The target is a cell wall galactomannoprotein from Aspergillus.

Target sequence: MRPRFSATLILLLGMMGNFGSLLEAKDAPTIIQGMQNLNEKTHVARQSLEGFDGSFIKGLLLARDLFETTKAAEASRKAFEDADPLSYDDVPDILENYHTVRKTIDDALKAVPAKVDSIDSMGVRMFATGLLRNFAADRTAYEKATKAKIPVENHTSIQGPIDSLANSFDDAISLFI

Starting binder sequence: MEEIDLENVTEEQLEELAEAMQNVGESPENREILKSFGFTDEDIEELEKKKREKGGFKNLEDAFEVFWRHLRR

The predicted pose of the binder on its target:
Amino acid sequence: MRPRFSATLILLLGMMGNFGSLLEAKDAPTIIQGMQNLNEKTHVARQSLEGFDGSFIKGLLLARDLFETTKAAEASRKAFEDADPLSYDDVPDILENYHTVRKTIDDALKAVPAKVDSIDSMGVRMFATGLLRNFAADRTAYEKATKAKIPVENHTSIQGPIDSLANSFDDAISLFI
Amino acid sequence: MEEIDLENVTEEQLEELAEAMQNVGESPENREILKSFGFTDEDIEELEKKKREKGGFKNLEDAFEVFWRHLRR
Repeated sequence: MRPRFSATLILLLGMMGNFGSLLEAKDAPTIIQGMQNLNEKTHVARQSLEGFDGSFIKGLLLARDLFETTKAAEASRKAFEDADPLSYDDVPDILENYHTVRKTIDDALKAVPAKVDSIDSMGVRMFATGLLRNFAADRTAYEKATKAKIPVENHTSIQGPIDSLANSFDDAISLFI
Repeated sequence: MEEIDLENVTEEQLEELAEAMQNVGESPENREILKSFGFTDEDIEELEKKKREKGGFKNLEDAFEVFWRHLRR
């Protein structure tokens, strides 16, 4: 590795990390950015799922895009976990993004039934079932983190998306067991 | 050798990866391609073993499990 690349990159990352900490003192923008990134990655994964045809190449593309979605979900969850309880002024924008990302995930899960035959023809039923179960567990952790920071009077507005998404995961998993 | 960033992989690189995984164990060139995508010697040996044991990748579970594990690193 060339010394100039390694040393320069390390210094810049250190400086950016310090500035990032100062910016992260504003919890709501960090949470919103995390949800918008999760929404974008979920949309990409849905497109890859819809394009999946049972070929190995398309399966690798889908797996990569699903992995990127899990990274975005973890980052979004951690943004909630690290935040102070949200101020009243921030709640409307956060709820709008929350509803958007949950709808996008629900729409992606609804694309799964059309792909069961392709998954079976590749012989990857157990792999697919395990991923869906892991994603369902990730969803539960995400919901816990969001409820800890969103004011209690707003929990009613997110409960419908939570219940709908739980059902969508259960339906998708049931296709394979 | 610099590892290829799977987050920004091109379609051509993904096709190259898929071919190298399907043909694992057939040439040193395929092994070097897998290493350029960050696969370890242990990953490659696991792919070779599973392909040999099952007479090819008709059982793609193992290929996807190795790939997913690699992504998680």

All structures and binding effects described here are predicted by computer, and none has been measured.

## Variant 1: R72K

What happens when lysine replaces Arg72, near the end of the binder's helix 4?

Result: R72K is expected to make little difference and is not kept. Either side chain rests against target Phe67, suggesting that one long, positively charged residue can stand in for the other. A new contact between binder Leu17 and target Leu60 brings no evident benefit.

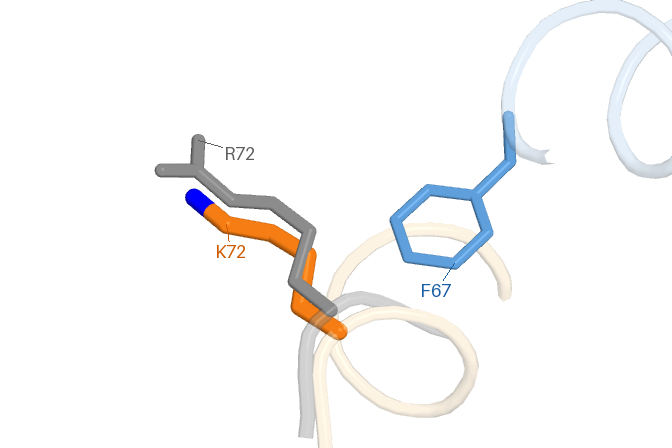
R72K beside target Phe67, with the old side chain in gray, the new one in orange and the target in blue. These views use one predicted model apiece and draw its polar contacts as dashes; the text follows the consensus of the predictions, so the two can differ.

## Variant 2: W68F

How does the binder fare with phenylalanine in place of Trp68 in helix 4?

Result: This substitution is expected to hurt, so tryptophan stays. Its double ring reaches target Ala63, Leu66, Phe67, Thr70, Phe127, Leu131 and Phe135, whereas phenylalanine reaches only Phe127 and Leu131. The smaller ring probably leaves too much of this largely hydrophobic patch uncovered.

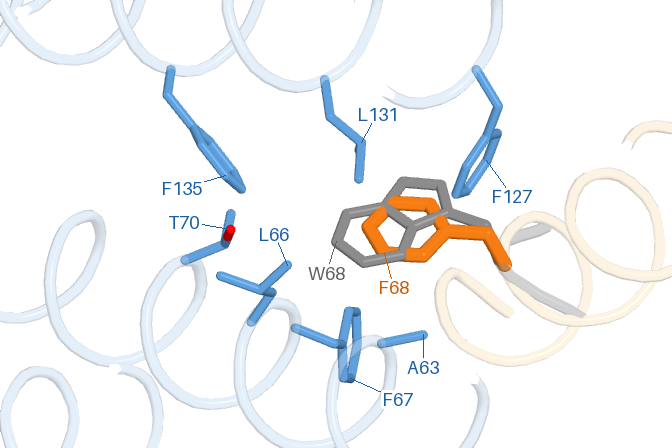
W68F with target Ala63, Leu66, Phe67, Thr70, Phe127, Leu131 and Phe135.

## Variant 3: E7V

What follows from exchanging the binder's loop residue Glu7 for uncharged valine?

Result: Predicted binding is about the same, and Glu7 remains. Glutamate forms a salt bridge with target Lys71 but also lies against the negatively charged target Glu68. Valine still touches Glu68 while giving up both the attraction and the repulsion, which may roughly cancel.

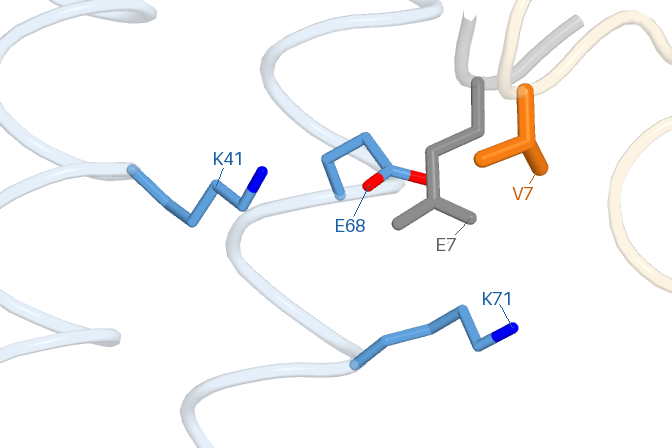
E7V with target Lys41, Glu68 and Lys71.

## Variant 4: L71N

What is the effect of turning Leu71, in the binder's helix 4, into asparagine?

Result: L71N is expected to hurt badly and is dropped. Leucine lies against target Phe67, but the variant cannot be placed reliably on the target, so its contacts are unknown. A polar amide is plausibly a poor replacement for a hydrophobic side chain beside that ring.

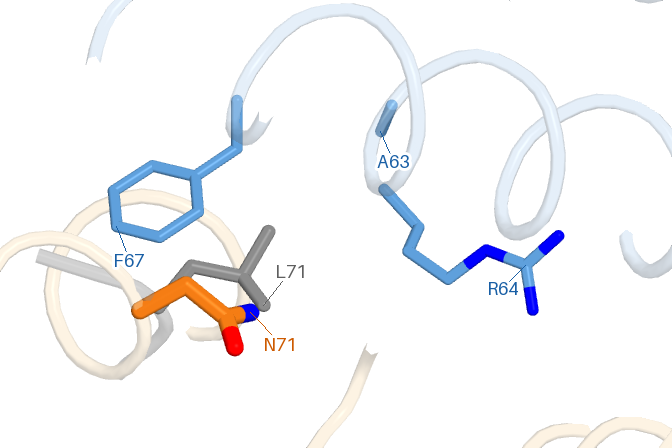
L71N with target Ala63, Arg64 and Phe67.

## Variant 5: V9A

What does trimming the binder's loop residue Val9 to alanine do?

Result: The change is expected to help, and V9A enters the working design. Valine only grazes target Arg64, while alanine forms a hydrogen bond to it through the binder's backbone. Binder Leu17 also gains contact with target Leu60. The smaller side chain may let the loop settle into a better position for hydrogen bonding.

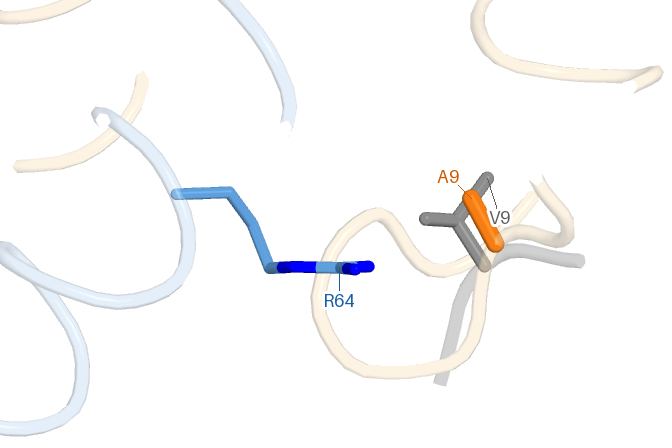
V9A beside target Arg64.

## Variant 6: A18W

How does the working design respond to tryptophan in place of Ala18 in helix 1?

Result: A18W is expected to hurt considerably, so alanine stays. Both residues touch target Phe56 and Ile57, but with tryptophan, binder Leu17 loses target Leu60 and binder Gln22 loses target Phe56. The bulky ring probably displaces neighboring parts of helix 1.

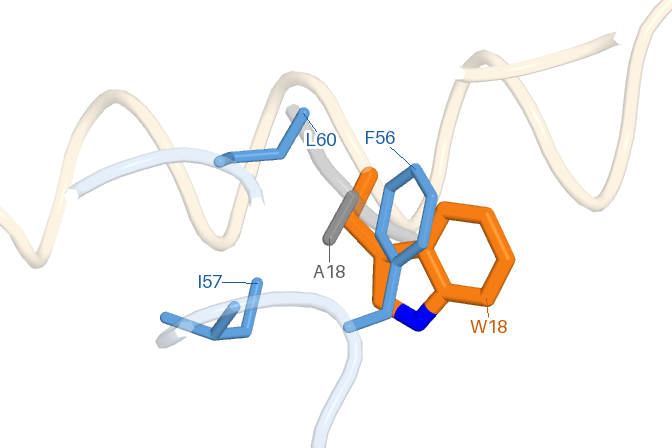
A18W with target Phe56, Ile57 and Leu60.

## Variant 7: M21Y

What if Met21, also in the binder's helix 1, becomes tyrosine?

Result: Tyrosine here is expected to hurt and is not adopted. Methionine contacts target Phe56 and Leu60, while tyrosine retains only Phe56. A flexible, nonpolar chain may follow this surface more closely than a rigid ring can.

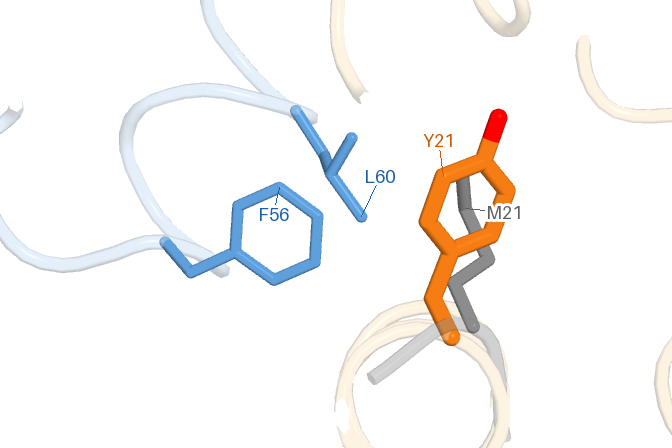
M21Y with target Phe56 and Leu60.

## Variant 8: L60Y

How does tyrosine fare in place of Leu60 in the binder's helix 4?

Result: L60Y is expected to help, and it joins V9A in the working design. Leucine and tyrosine both touch target Phe56 and Met122, and both form a backbone-to-backbone hydrogen bond with Met122. The ring may fit these neighbors more snugly, but the unchanged contacts do not explain the gain.

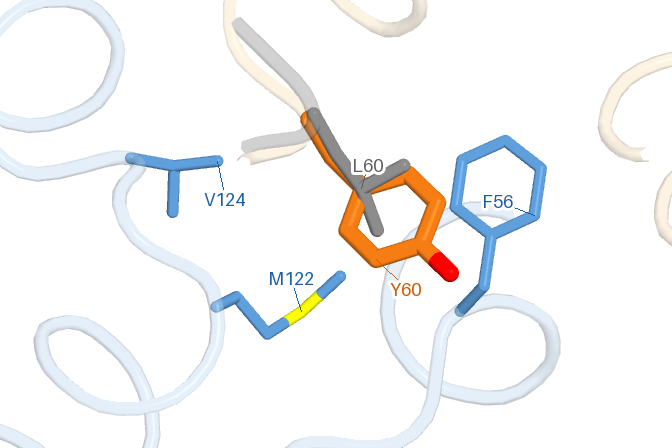
L60Y with target Phe56, Met122 and Val124.

## Variant 9: F64Y

What comes of adding a hydroxyl to binder Phe64 in helix 4, making it tyrosine?

Result: The addition is expected to hurt, and phenylalanine is retained. Phe64 sits among target Phe56, Gly59, Leu60, Ala63, Met122, Val124 and Phe127. Tyrosine loses Ala63, keeps the rest and adds a hydrogen bond to the backbone of Phe56. That bond may not repay the cost of burying a polar group in such a hydrophobic pocket.

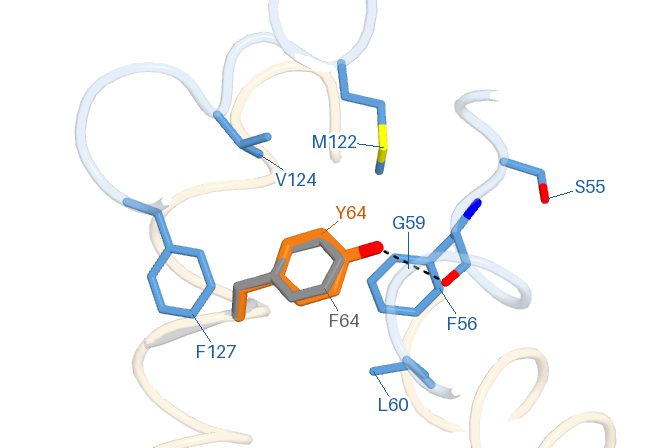
F64Y with target Ser55, Phe56, Gly59, Leu60, Met122, Val124 and Phe127.

## Variant 10: A18M

What happens when flexible methionine replaces Ala18 in the binder's helix 1?

Result: A18M is expected to hurt a great deal and is set aside. Contacts with target Phe56 and Ile57 persist, but binder Glu7 and Glu11 lose their salt bridges to target Lys71 and Lys58, respectively. Binder Ala9 also loses its hydrogen bond to target Arg64. As with tryptophan, extra bulk here seems to disturb the fit elsewhere.

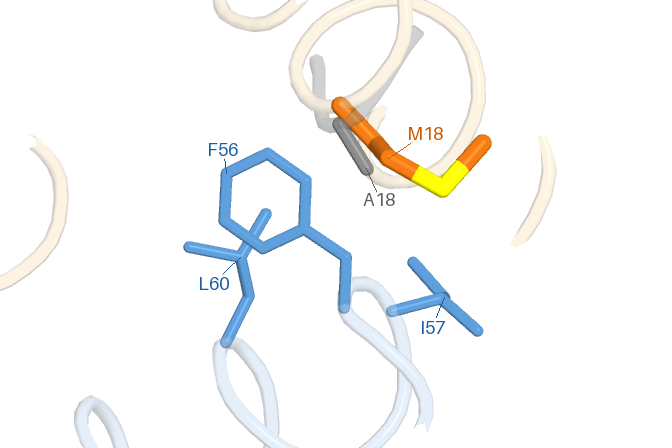
A18M with target Phe56, Ile57 and Leu60.

## Variant 11: Y60I

What is the effect of isoleucine in place of the working design's Tyr60?

Result: This substitution is expected to hurt severely, so tyrosine stays. Isoleucine still touches target Phe56 and Met122, but the backbone hydrogen bond with Met122 disappears, as does the contact between binder Asn59 and target Gly123. Unlike leucine and tyrosine, isoleucine branches right next to the backbone, which may keep the two chains from lining up.

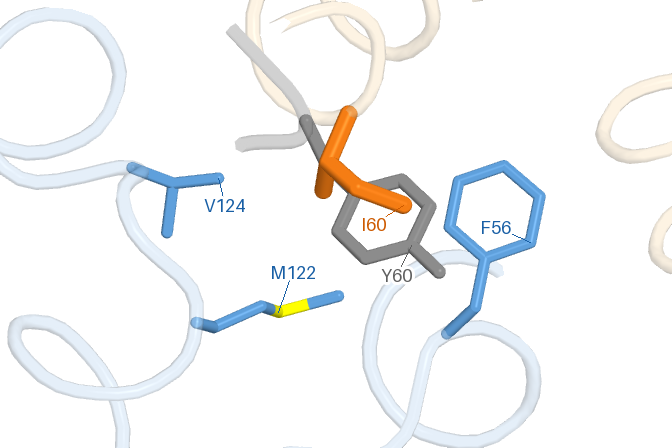
Y60I with target Phe56, Met122 and Val124.

## Variant 12: Y60R

What if binder Tyr60 becomes arginine instead?

Result: Y60R is expected to hurt greatly and is discarded. No reliable bound arrangement emerges, so it is unclear what becomes of tyrosine's contacts with target Phe56 and Met122. A charged group is probably ill suited to these nonpolar neighbors.

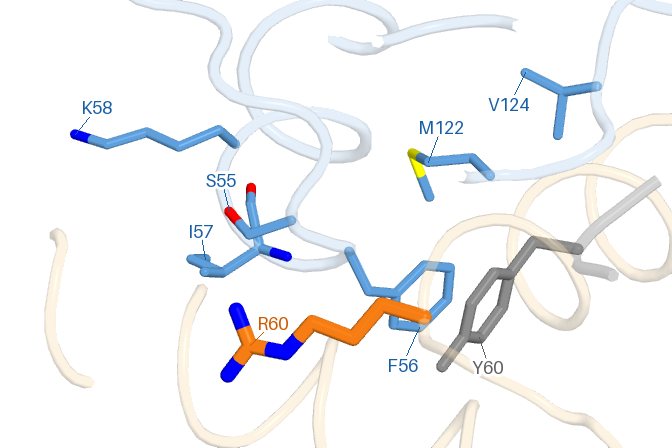
Y60R laid onto the working design's pose, with target Ser55, Phe56, Ile57, Lys58, Met122 and Val124.

## Variant 13: L71N

How does asparagine at binder position 71 fare with V9A/L60Y in place?

Result: Once again it is expected to hurt badly, and Leu71 stays. This time asparagine is modelled against target Phe67, as leucine is, and binder Leu6 gains a contact with target Arg64. The contacts alone do not explain the decline. Asparagine may offer the ring a poorer hydrophobic surface, and it generally supports helices less well than leucine.

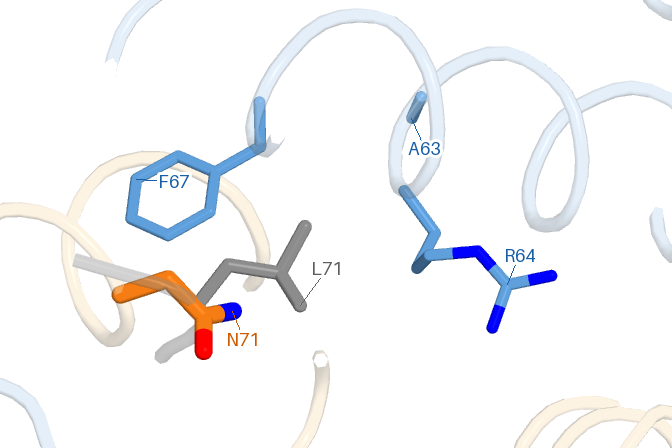
L71N in the V9A/L60Y design, with target Ala63, Arg64 and Phe67.

## Variant 14: L71P

What does proline do in place of binder Leu71?

Result: L71P is expected to hurt substantially and is not carried forward. Leucine meets target Phe67, whereas the variant's position on the target is too uncertain to assign contacts. Proline lacks the backbone amide hydrogen that a helix uses, so it may distort the end of helix 4 as well as remove leucine's packing.

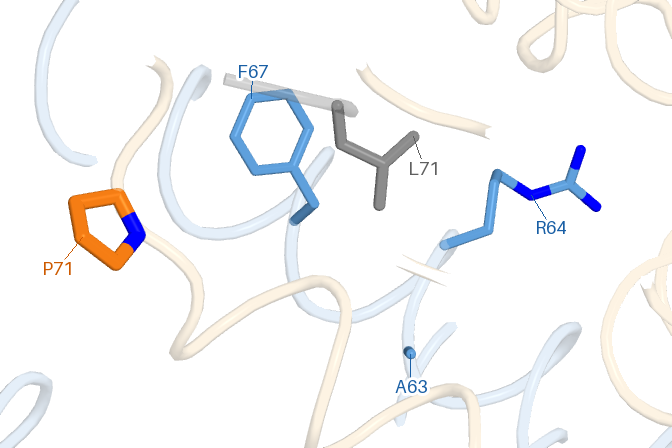
L71P laid onto the working design's pose, with target Ala63, Arg64 and Phe67.

## Variant 15: A63L

What follows from enlarging the binder's Ala63, in helix 4, to leucine?

Result: Leucine is expected to help, and A63L enters the working design. Both side chains touch target Phe56, though the larger one may cover more of its ring. Elsewhere, binder Glu11 gains target Leu61, while binder Ala18 loses target Ile57 and binder Glu61 loses target Gly123. These mixed shifts leave the cause uncertain.

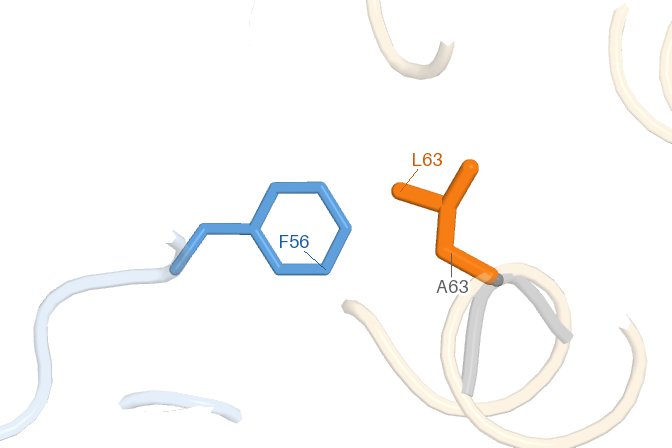
A63L beside target Phe56.

## The final design

The best design carries V9A/L60Y/A63L and is predicted to bind far better than the starting binder, with a confidently modelled interface.

Final binder sequence: MEEIDLENATEEQLEELAEAMQNVGESPENREILKSFGFTDEDIEELEKKKREKGGFKNYEDLFEVFWRHLRR

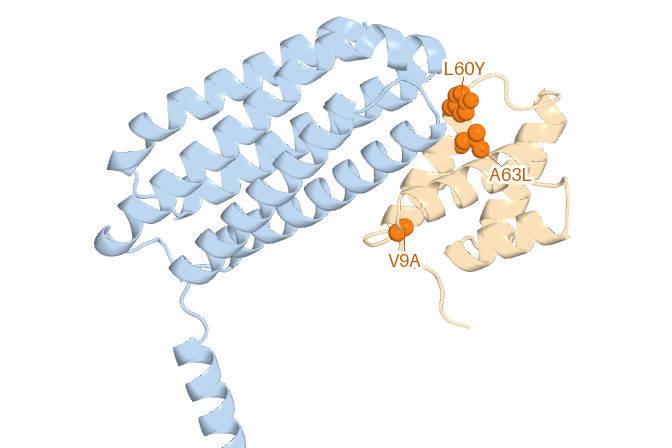
The whole final complex, with the target in pale blue, the binder in pale orange and the V9A/L60Y/A63L side chains as orange spheres.

## What this target wants from a binder

The predictions favor a largely hydrophobic face on binder helix 4. Phe64 suits the pocket bounded by target Phe56, Leu60 and Phe127, and Trp68 spans the patch that includes target Phe67, Leu131 and Phe135. Binder Tyr60 and Leu63 are preferred against target Phe56, as is binder Leu71 against target Phe67.

Elsewhere in the binder, they favor small alanines at position 9, where the backbone bonds to target Arg64, and at position 18, along with flexible methionine at 21. Binder position 7 tolerates valine, and 72 tolerates lysine.

The binder changes they disfavor are bulk at 18, tyrosine at 21 or 64, a smaller ring at 68, isoleucine or arginine at 60, and asparagine or proline at 71.